Scientist: What surface does this minibinder cover on its target, a zinc-ribbon domain-containing protein from Eubacteriales?
Target: MDFFEKVGGTITGKSKELAKKAKEVADAAKLSSQISSEKDKINKNYIEIGRAYYNAHLHEENYDYEGLCGEITVSMDKITELKKDIQTLKGTKCCESCGAELPKDAAYCLSCGTKVEEEVEEEDL
Starting binder: NRREREKREFWELVREMFEELRDLLLERVRRNGKDPRARRRLRRRYRDSLLRLAPEARNIMREDFGFTDEELDEFAREMAEILADFD

Structure prediction before any mutation:
Amino acid sequence: MDFFEKVGGTITGKSKELAKKAKEVADAAKLSSQISSEKDKINKNYIEIGRAYYNAHLHEENYDYEGLCGEITVSMDKITELKKDIQTLKGTKCCESCGAELPKDAAYCLSCGTKVEEEVEEEDL
Amino acid sequence: NRREREKREFWELVREMFEELRDLLLERVRRNGKDPRARRRLRRRYRDSLLRLAPEARNIMREDFGFTDEELDEFAREMAEILADFD
């Protein structure tokens, strides 16, 4: 049974809010783990490109890198979407000046060029 | 009695929630590359996330379940043990 649902169902709105916050922490960590998995795939494909390049050089041959590069692009696109999912999970707000979407706790507008208090970087996740 | 059973059940559920969160977050740290500085920052950030949740659990236990100060101190020691894994 889902621990968060059990806690949220026990007594009051405080219990539901605690469970919701705990689940958000867990979900963010799971999304971050998926990003790490995609980065591993990208690194493996970089290595394969390097190996293929060296072999082609050694044997004076051509090698078609389109498949490996395509896999890297797919993984990069997945990472972009996972980062958006994390931003959505943490909440966002609209800049009152320009309408740009900002992190919920942002001190600066990314579109207007003011400071940003919280980052959505791989290191921070 | 029913009230005491409900207190024990809530204590166990909250403890299990924090233990599951700890395990999930530490696994994420282990998978976060090899940069020691980045790992330390992530551990601290996750520890702080759990630290922010603990007072809310304590408040529910006191106000809604009537846990005594002695019981809440024991719960705080259990939480400190969970949080220590992030050090």

Colleague: Mostly the helical N-terminal stretch, where hydrophobic side chains lie among lysines, plus the acidic C-terminal tail. Two binder helices make the contacts. All structures and binding outcomes here are computed, not measured. Each mutant builds on the template, meaning the best design so far.

Scientist: Would F10L, E16D, E20L and R45T hurt how this binder sticks?

Colleague: Yes, they're predicted to hurt badly. In the template, F10 rests on target T10, E16 and E20 lie against target F3, and R45 pairs with target D124. Threonine can't form that salt bridge, but the mutant has no reliable pose to show which change matters.

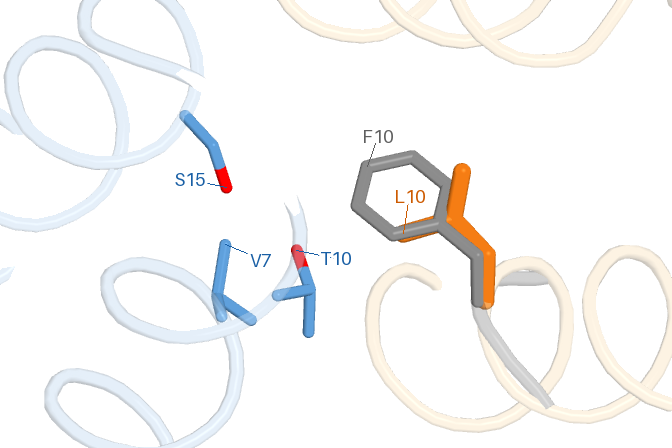
F10L overlaid on the template's pose near target V7, T10 and S15, with the old side chain gray, the new orange and target residues blue. The close-ups each come from a single predicted structure, whose polar contacts are dashed; the discussion ignores those that don't recur across predictions.

Scientist: Do R28K, Y46N, E63D and D64F tend to improve or spoil binding?

Colleague: They spoil it severely in the prediction. Template R28 meets target S33, Y46 grazes target A29, E63 pairs with target K14, and D64 hydrogen-bonds to target T12. Phenylalanine can't make that bond, and aspartate has less reach than glutamate. Those are only suspects, since the mutant's placement is uncertain.

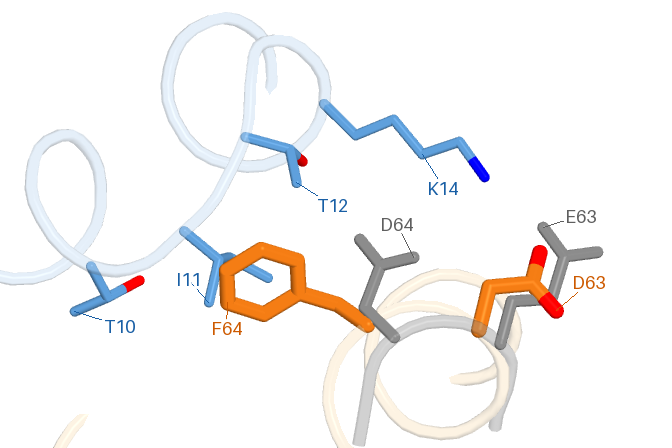
D64F and E63D overlaid on the template's pose near target T12 and K14.

Scientist: Would L21I, L53E, A57V and D64W hurt the binder's grip?

Colleague: Yes, the modelled grip is far weaker, with no dependable pose. Template L21 covers target F4, A22 and A26, while L53 covers target L18, K21 and A22, and A57 brushes target L18. Glutamate would bring charge into this largely hydrophobic patch, and tryptophan lacks D64's hydrogen-bonding carboxylate. Either could contribute.

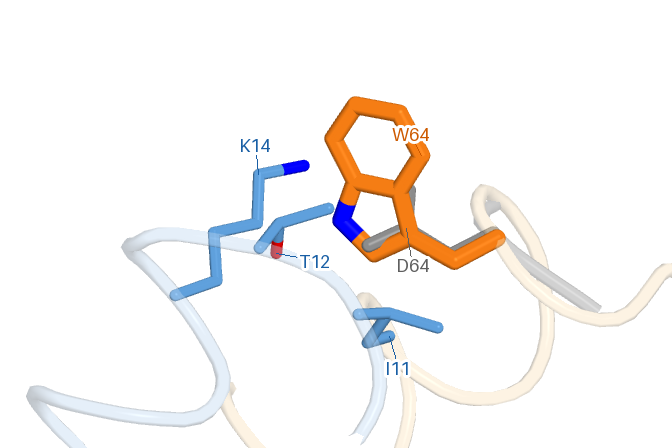
D64W overlaid on the template's pose beside target I11, T12 and K14.

Scientist: Verdict on R41W with Y46I?

Colleague: Strongly detrimental, as predicted binding goes. Template R41 and Y46 only skim target E123 and A29, respectively, and the mutant can't be placed reliably. Such light contacts don't explain the loss.

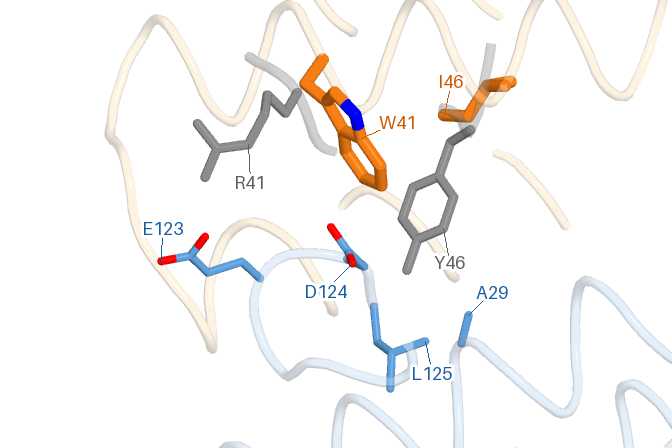
R41W and Y46I overlaid on the template's pose near target A29, E123 and L125.

Scientist: Do F10L and L24E weaken or strengthen binding?

Colleague: They're expected to weaken it greatly, leaving no trustworthy pose. Template L24 lies against target A26 and K30. Glutamate might seem to suit that lysine, but it sacrifices hydrophobic packing. F10L also shrinks the side chain at target T10, so the blame is unresolved.

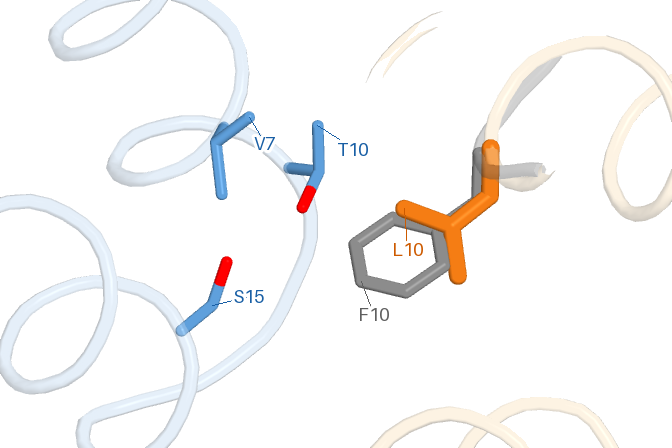
F10L overlaid on the template's pose near target V7 and T10.

Scientist: Would F10L, Y46F, A57K and D64S hurt?

Colleague: Yes, predicted binding falls sharply and the pose becomes uncertain. Lysine puts a long, charged chain where alanine brushes target L18, and serine may be too short to replace D64 at target T12. Y46 also loses its hydroxyl. F10L recurs in these losses, but always in company.

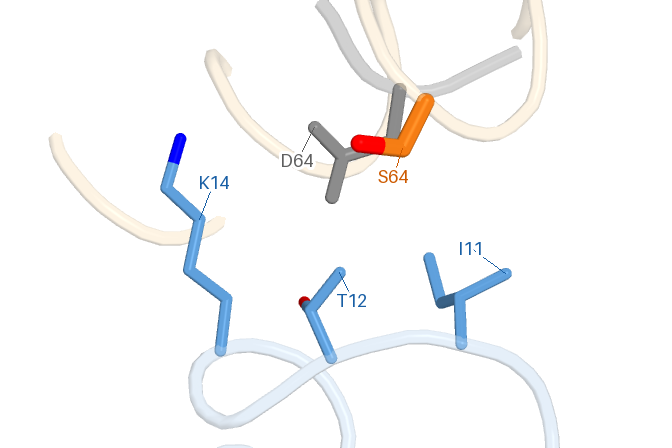
D64S overlaid on the template's pose beside target T12 and K14.

Scientist: Do L13S, R28V, N32K and R45K improve or spoil things?

Colleague: They improve predicted binding, so this mutant becomes the template. Position 28 shifts from target S33 to A29, a natural partner for valine. S13 keeps leucine's contact with target K6, K32 grazes target E123, and binder V14 gains target V7. K45 trades the salt bridge with target D124 for packing on L125, near the like-charged target K90, and binder D64 loses its hydrogen bond to target T12. The added hydrophobic packing may outweigh those costs.

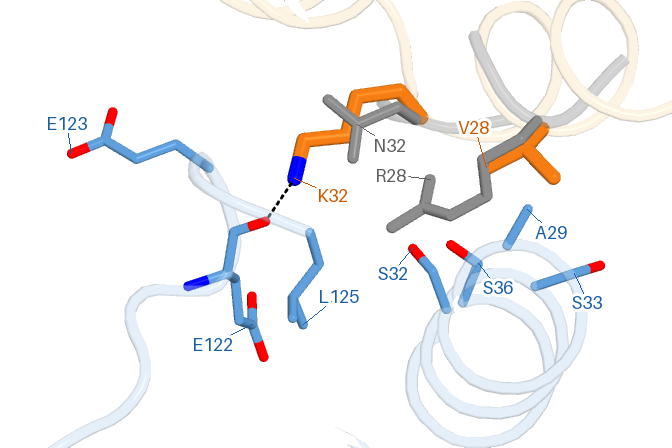
R28V and N32K with target A29, S33 and E123.

Scientist: Would L21Y and L24W hurt the grip?

Colleague: Yes, the computed grip is much weaker. Template L21 fits against target F4, A22, V25 and A26, with L24 against target A26 and K30. Large rings may not fit over those alanines, though there's no reliable pose to confirm crowding.

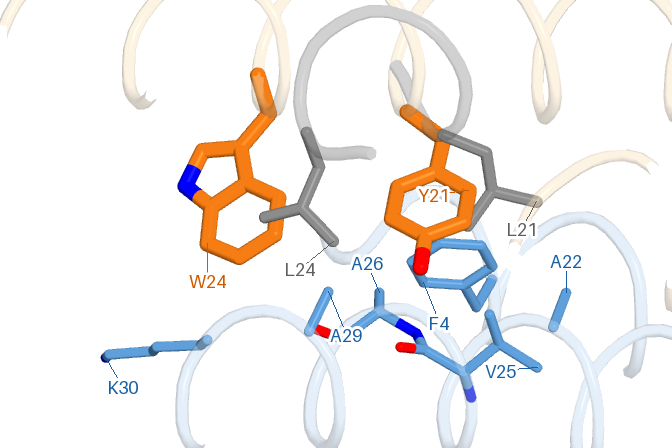
L21Y and L24W with target F4, A22, V25, A26 and K30.

Scientist: Verdict on M17F, E20M, L21Y and I60F?

Colleague: Very detrimental in the model, with no convincing pose. Template M17 nestles among target F3, F4, V7, L18 and A22, and I60 meets target I11, K14, S15 and L18. Rigid rings there and at 21 could disrupt a close fit, while E20M removes a charge beside target F3. The effects can't be separated.

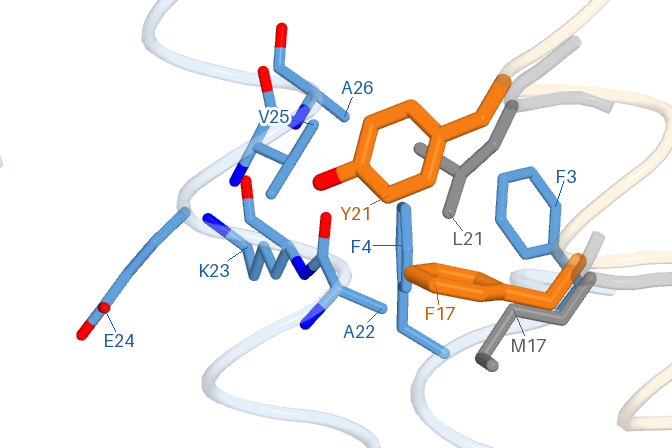
M17F and L21Y overlaid on the template's pose near target F3, F4, A22 and V25.

Scientist: Do E20Y, E56M, N59E and D64E weaken or strengthen binding?

Colleague: They're predicted to strengthen it, and all four enter the template. Where E20 touches only target F3, Y20 spreads across M1, F3 and F4 and hydrogen-bonds to K30. M56 gives up a salt bridge with target K21 but packs along E17, L18 and K21. E59 gains a salt bridge to target K14, while position 64 leaves that lysine and I11 to hydrogen-bond with target T10 and T12. Binder F10 gains target V7, and binder L21 loses target F4. Broader packing and better-placed acids plausibly help together.

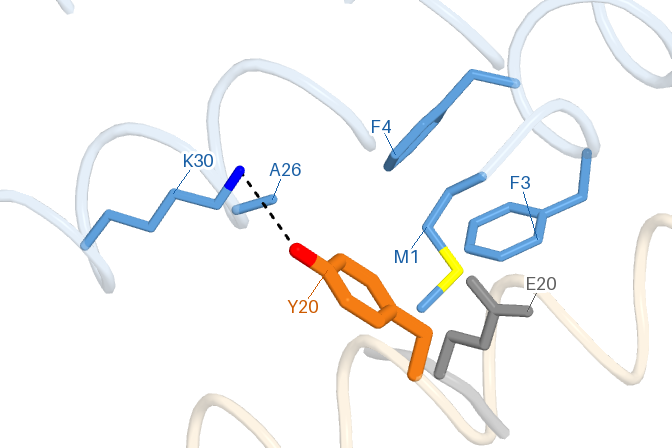
E20Y with target M1, F3, F4 and K30.

Scientist: Would R52E and P55G hurt how it sticks?

Colleague: No, likely no real effect on predicted binding, so the template stays. Neither original residue holds the target steadily, and afterwards E52 merely grazes target K21. Binder K45 loses a backbone hydrogen bond to target D124, and E59 some packing on target K14, apparently at little cost.

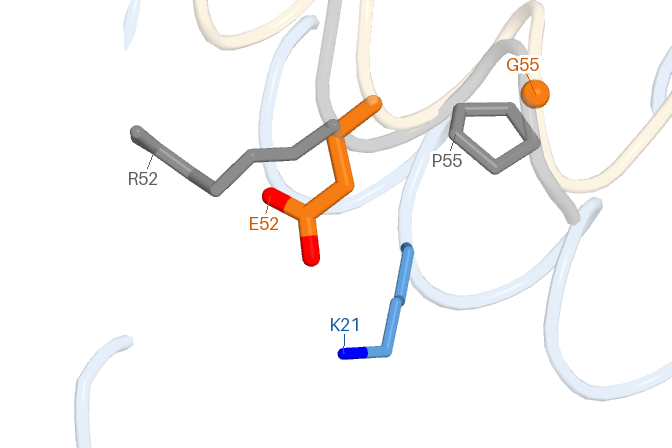
R52E and P55G with target K21.

Scientist: Do F18M and R31K tend to improve or spoil binding?

Colleague: Neither, by the prediction, and they aren't kept. Position 18 makes no steady target contact either way. R31 packs on target S36 and S37 and pairs with D40, whereas K31 keeps S36 and hydrogen-bonds to S33, perhaps an even trade.

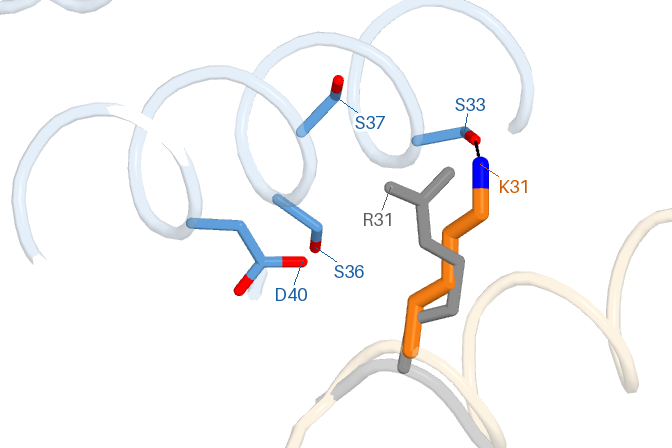
R31K with target S33, S36, S37 and D40.

Scientist: Would F10Q and R31T hurt the grip?

Colleague: Yes, it's expected to suffer greatly, and no reliable pose emerges. Glutamine puts a polar group where F10 packs on target V7. Threonine lacks arginine's charge and its reach toward target S36, S37 and D40. Either could be responsible.

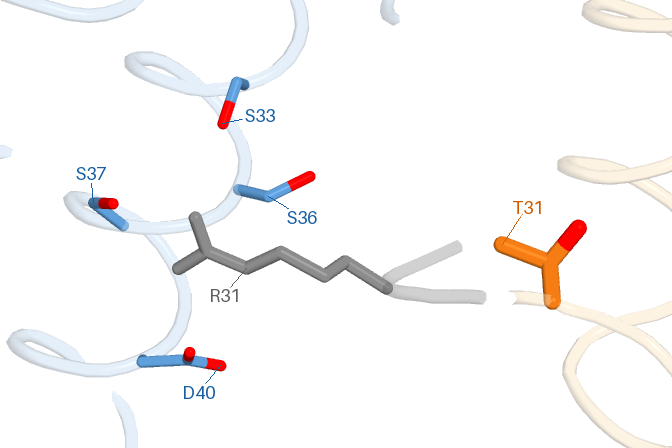
R31T overlaid on the template's pose near target S36, S37 and D40.

Scientist: Verdict on R31K with S49T?

Colleague: Beneficial in the prediction, and both join the template. K31 again forgoes arginine's salt bridge with target D40, now packing on target S33 and S36 and hydrogen-bonding to S37. S49 has no steady contact in the preceding template, but T49 packs on target V25. Since R31K with F18M is neutral, threonine's extra methyl is a plausible contributor, though S49T never appears alone.

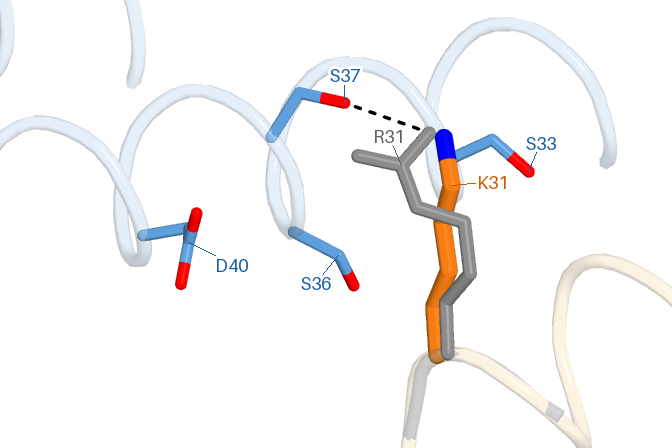
R31K with target S33, S36, S37 and D40.

Scientist: Do V14A, E27D, L42R and E63L weaken or strengthen binding?

Colleague: Neither; modelled binding is steady, and the template stands. Position 14 still brushes target V7, and 42 stays off the interface. D27 turns a glancing contact with target S33 into a hydrogen bond, while L63 loses the salt bridge to target K14. Elsewhere, binder S13 gains target K6, but K31 loses target S36 and K45 its bond to the target D124 backbone. Gains and losses may cancel.

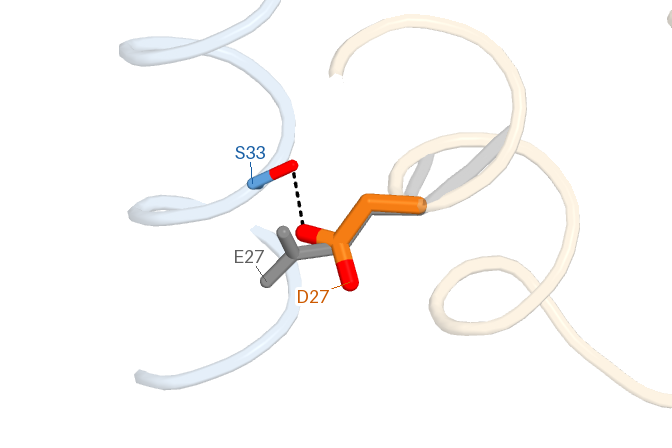
E27D with target S33.

Scientist: Would Y20R and E59D hurt?

Colleague: Yes, they're predicted to hurt, though less drastically than the other losses. R20 keeps only target F3, losing tyrosine's contacts with M1, F4 and K30. The shorter D59 no longer holds target K14. Binder F10, V28 and K31 also shed contacts, and new ones, from binder E16 to target K6 and binder L21 to target F4, apparently don't compensate.

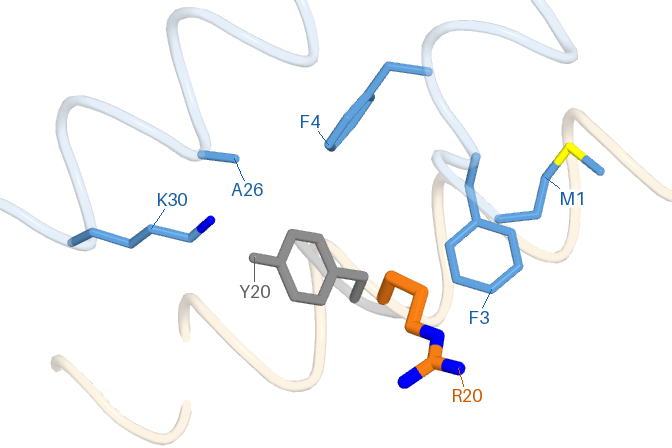
Y20R with target M1, F3, F4 and K30.

Scientist: Which design comes out best overall?

Colleague: The template carrying L13S, E20Y, R28V, R31K, N32K, R45K, S49T, E56M, N59E and D64E. Its predicted binding is far better than the start's, with a confidently modelled interface.
Final binder: NRREREKREFWESVREMFEYLRDLLLEVVRKKGKDPRARRRLRRKYRDTLLRLAPMAREIMREEFGFTDEELDEFAREMAEILADFD

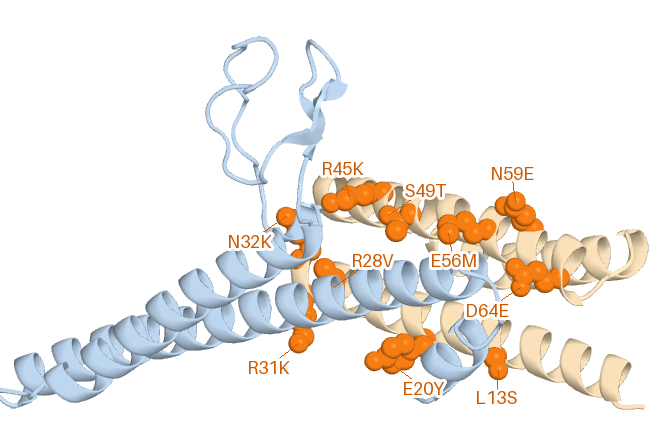
The final complex, with the target pale blue, the binder pale orange and side chains that differ from the start as orange spheres.

Scientist: So what does this target want from a binder?

Colleague: The predictions favor an aliphatic center, with binder M17, L21, L24, L53, M56 and I60 covering the face around target F4, L18, A22, V25 and A26. Small branched V28 and T49 suit target A29 and V25. Aromatics suit the N-terminal end, with binder F10 on target V7 and Y20 across target M1, F3 and F4.

Around that center, they favor glutamate at 59 for target K14 and at 64 for target T10 and T12, while binder E63 seems more dispensable. Lysine fits at 31 for the target's serines, and at 45, where it finally pairs with target D124 and packs on L125 alongside binder Y46.

They disfavor mutants that put rings at 17, 21, 24, 60 or 64, charges at 24, 53 or 57, or replace F10 or Y46, as well as Y20R with E59D. Since mutations always come in groups, these preferences are inferences, and real binding remains unknown.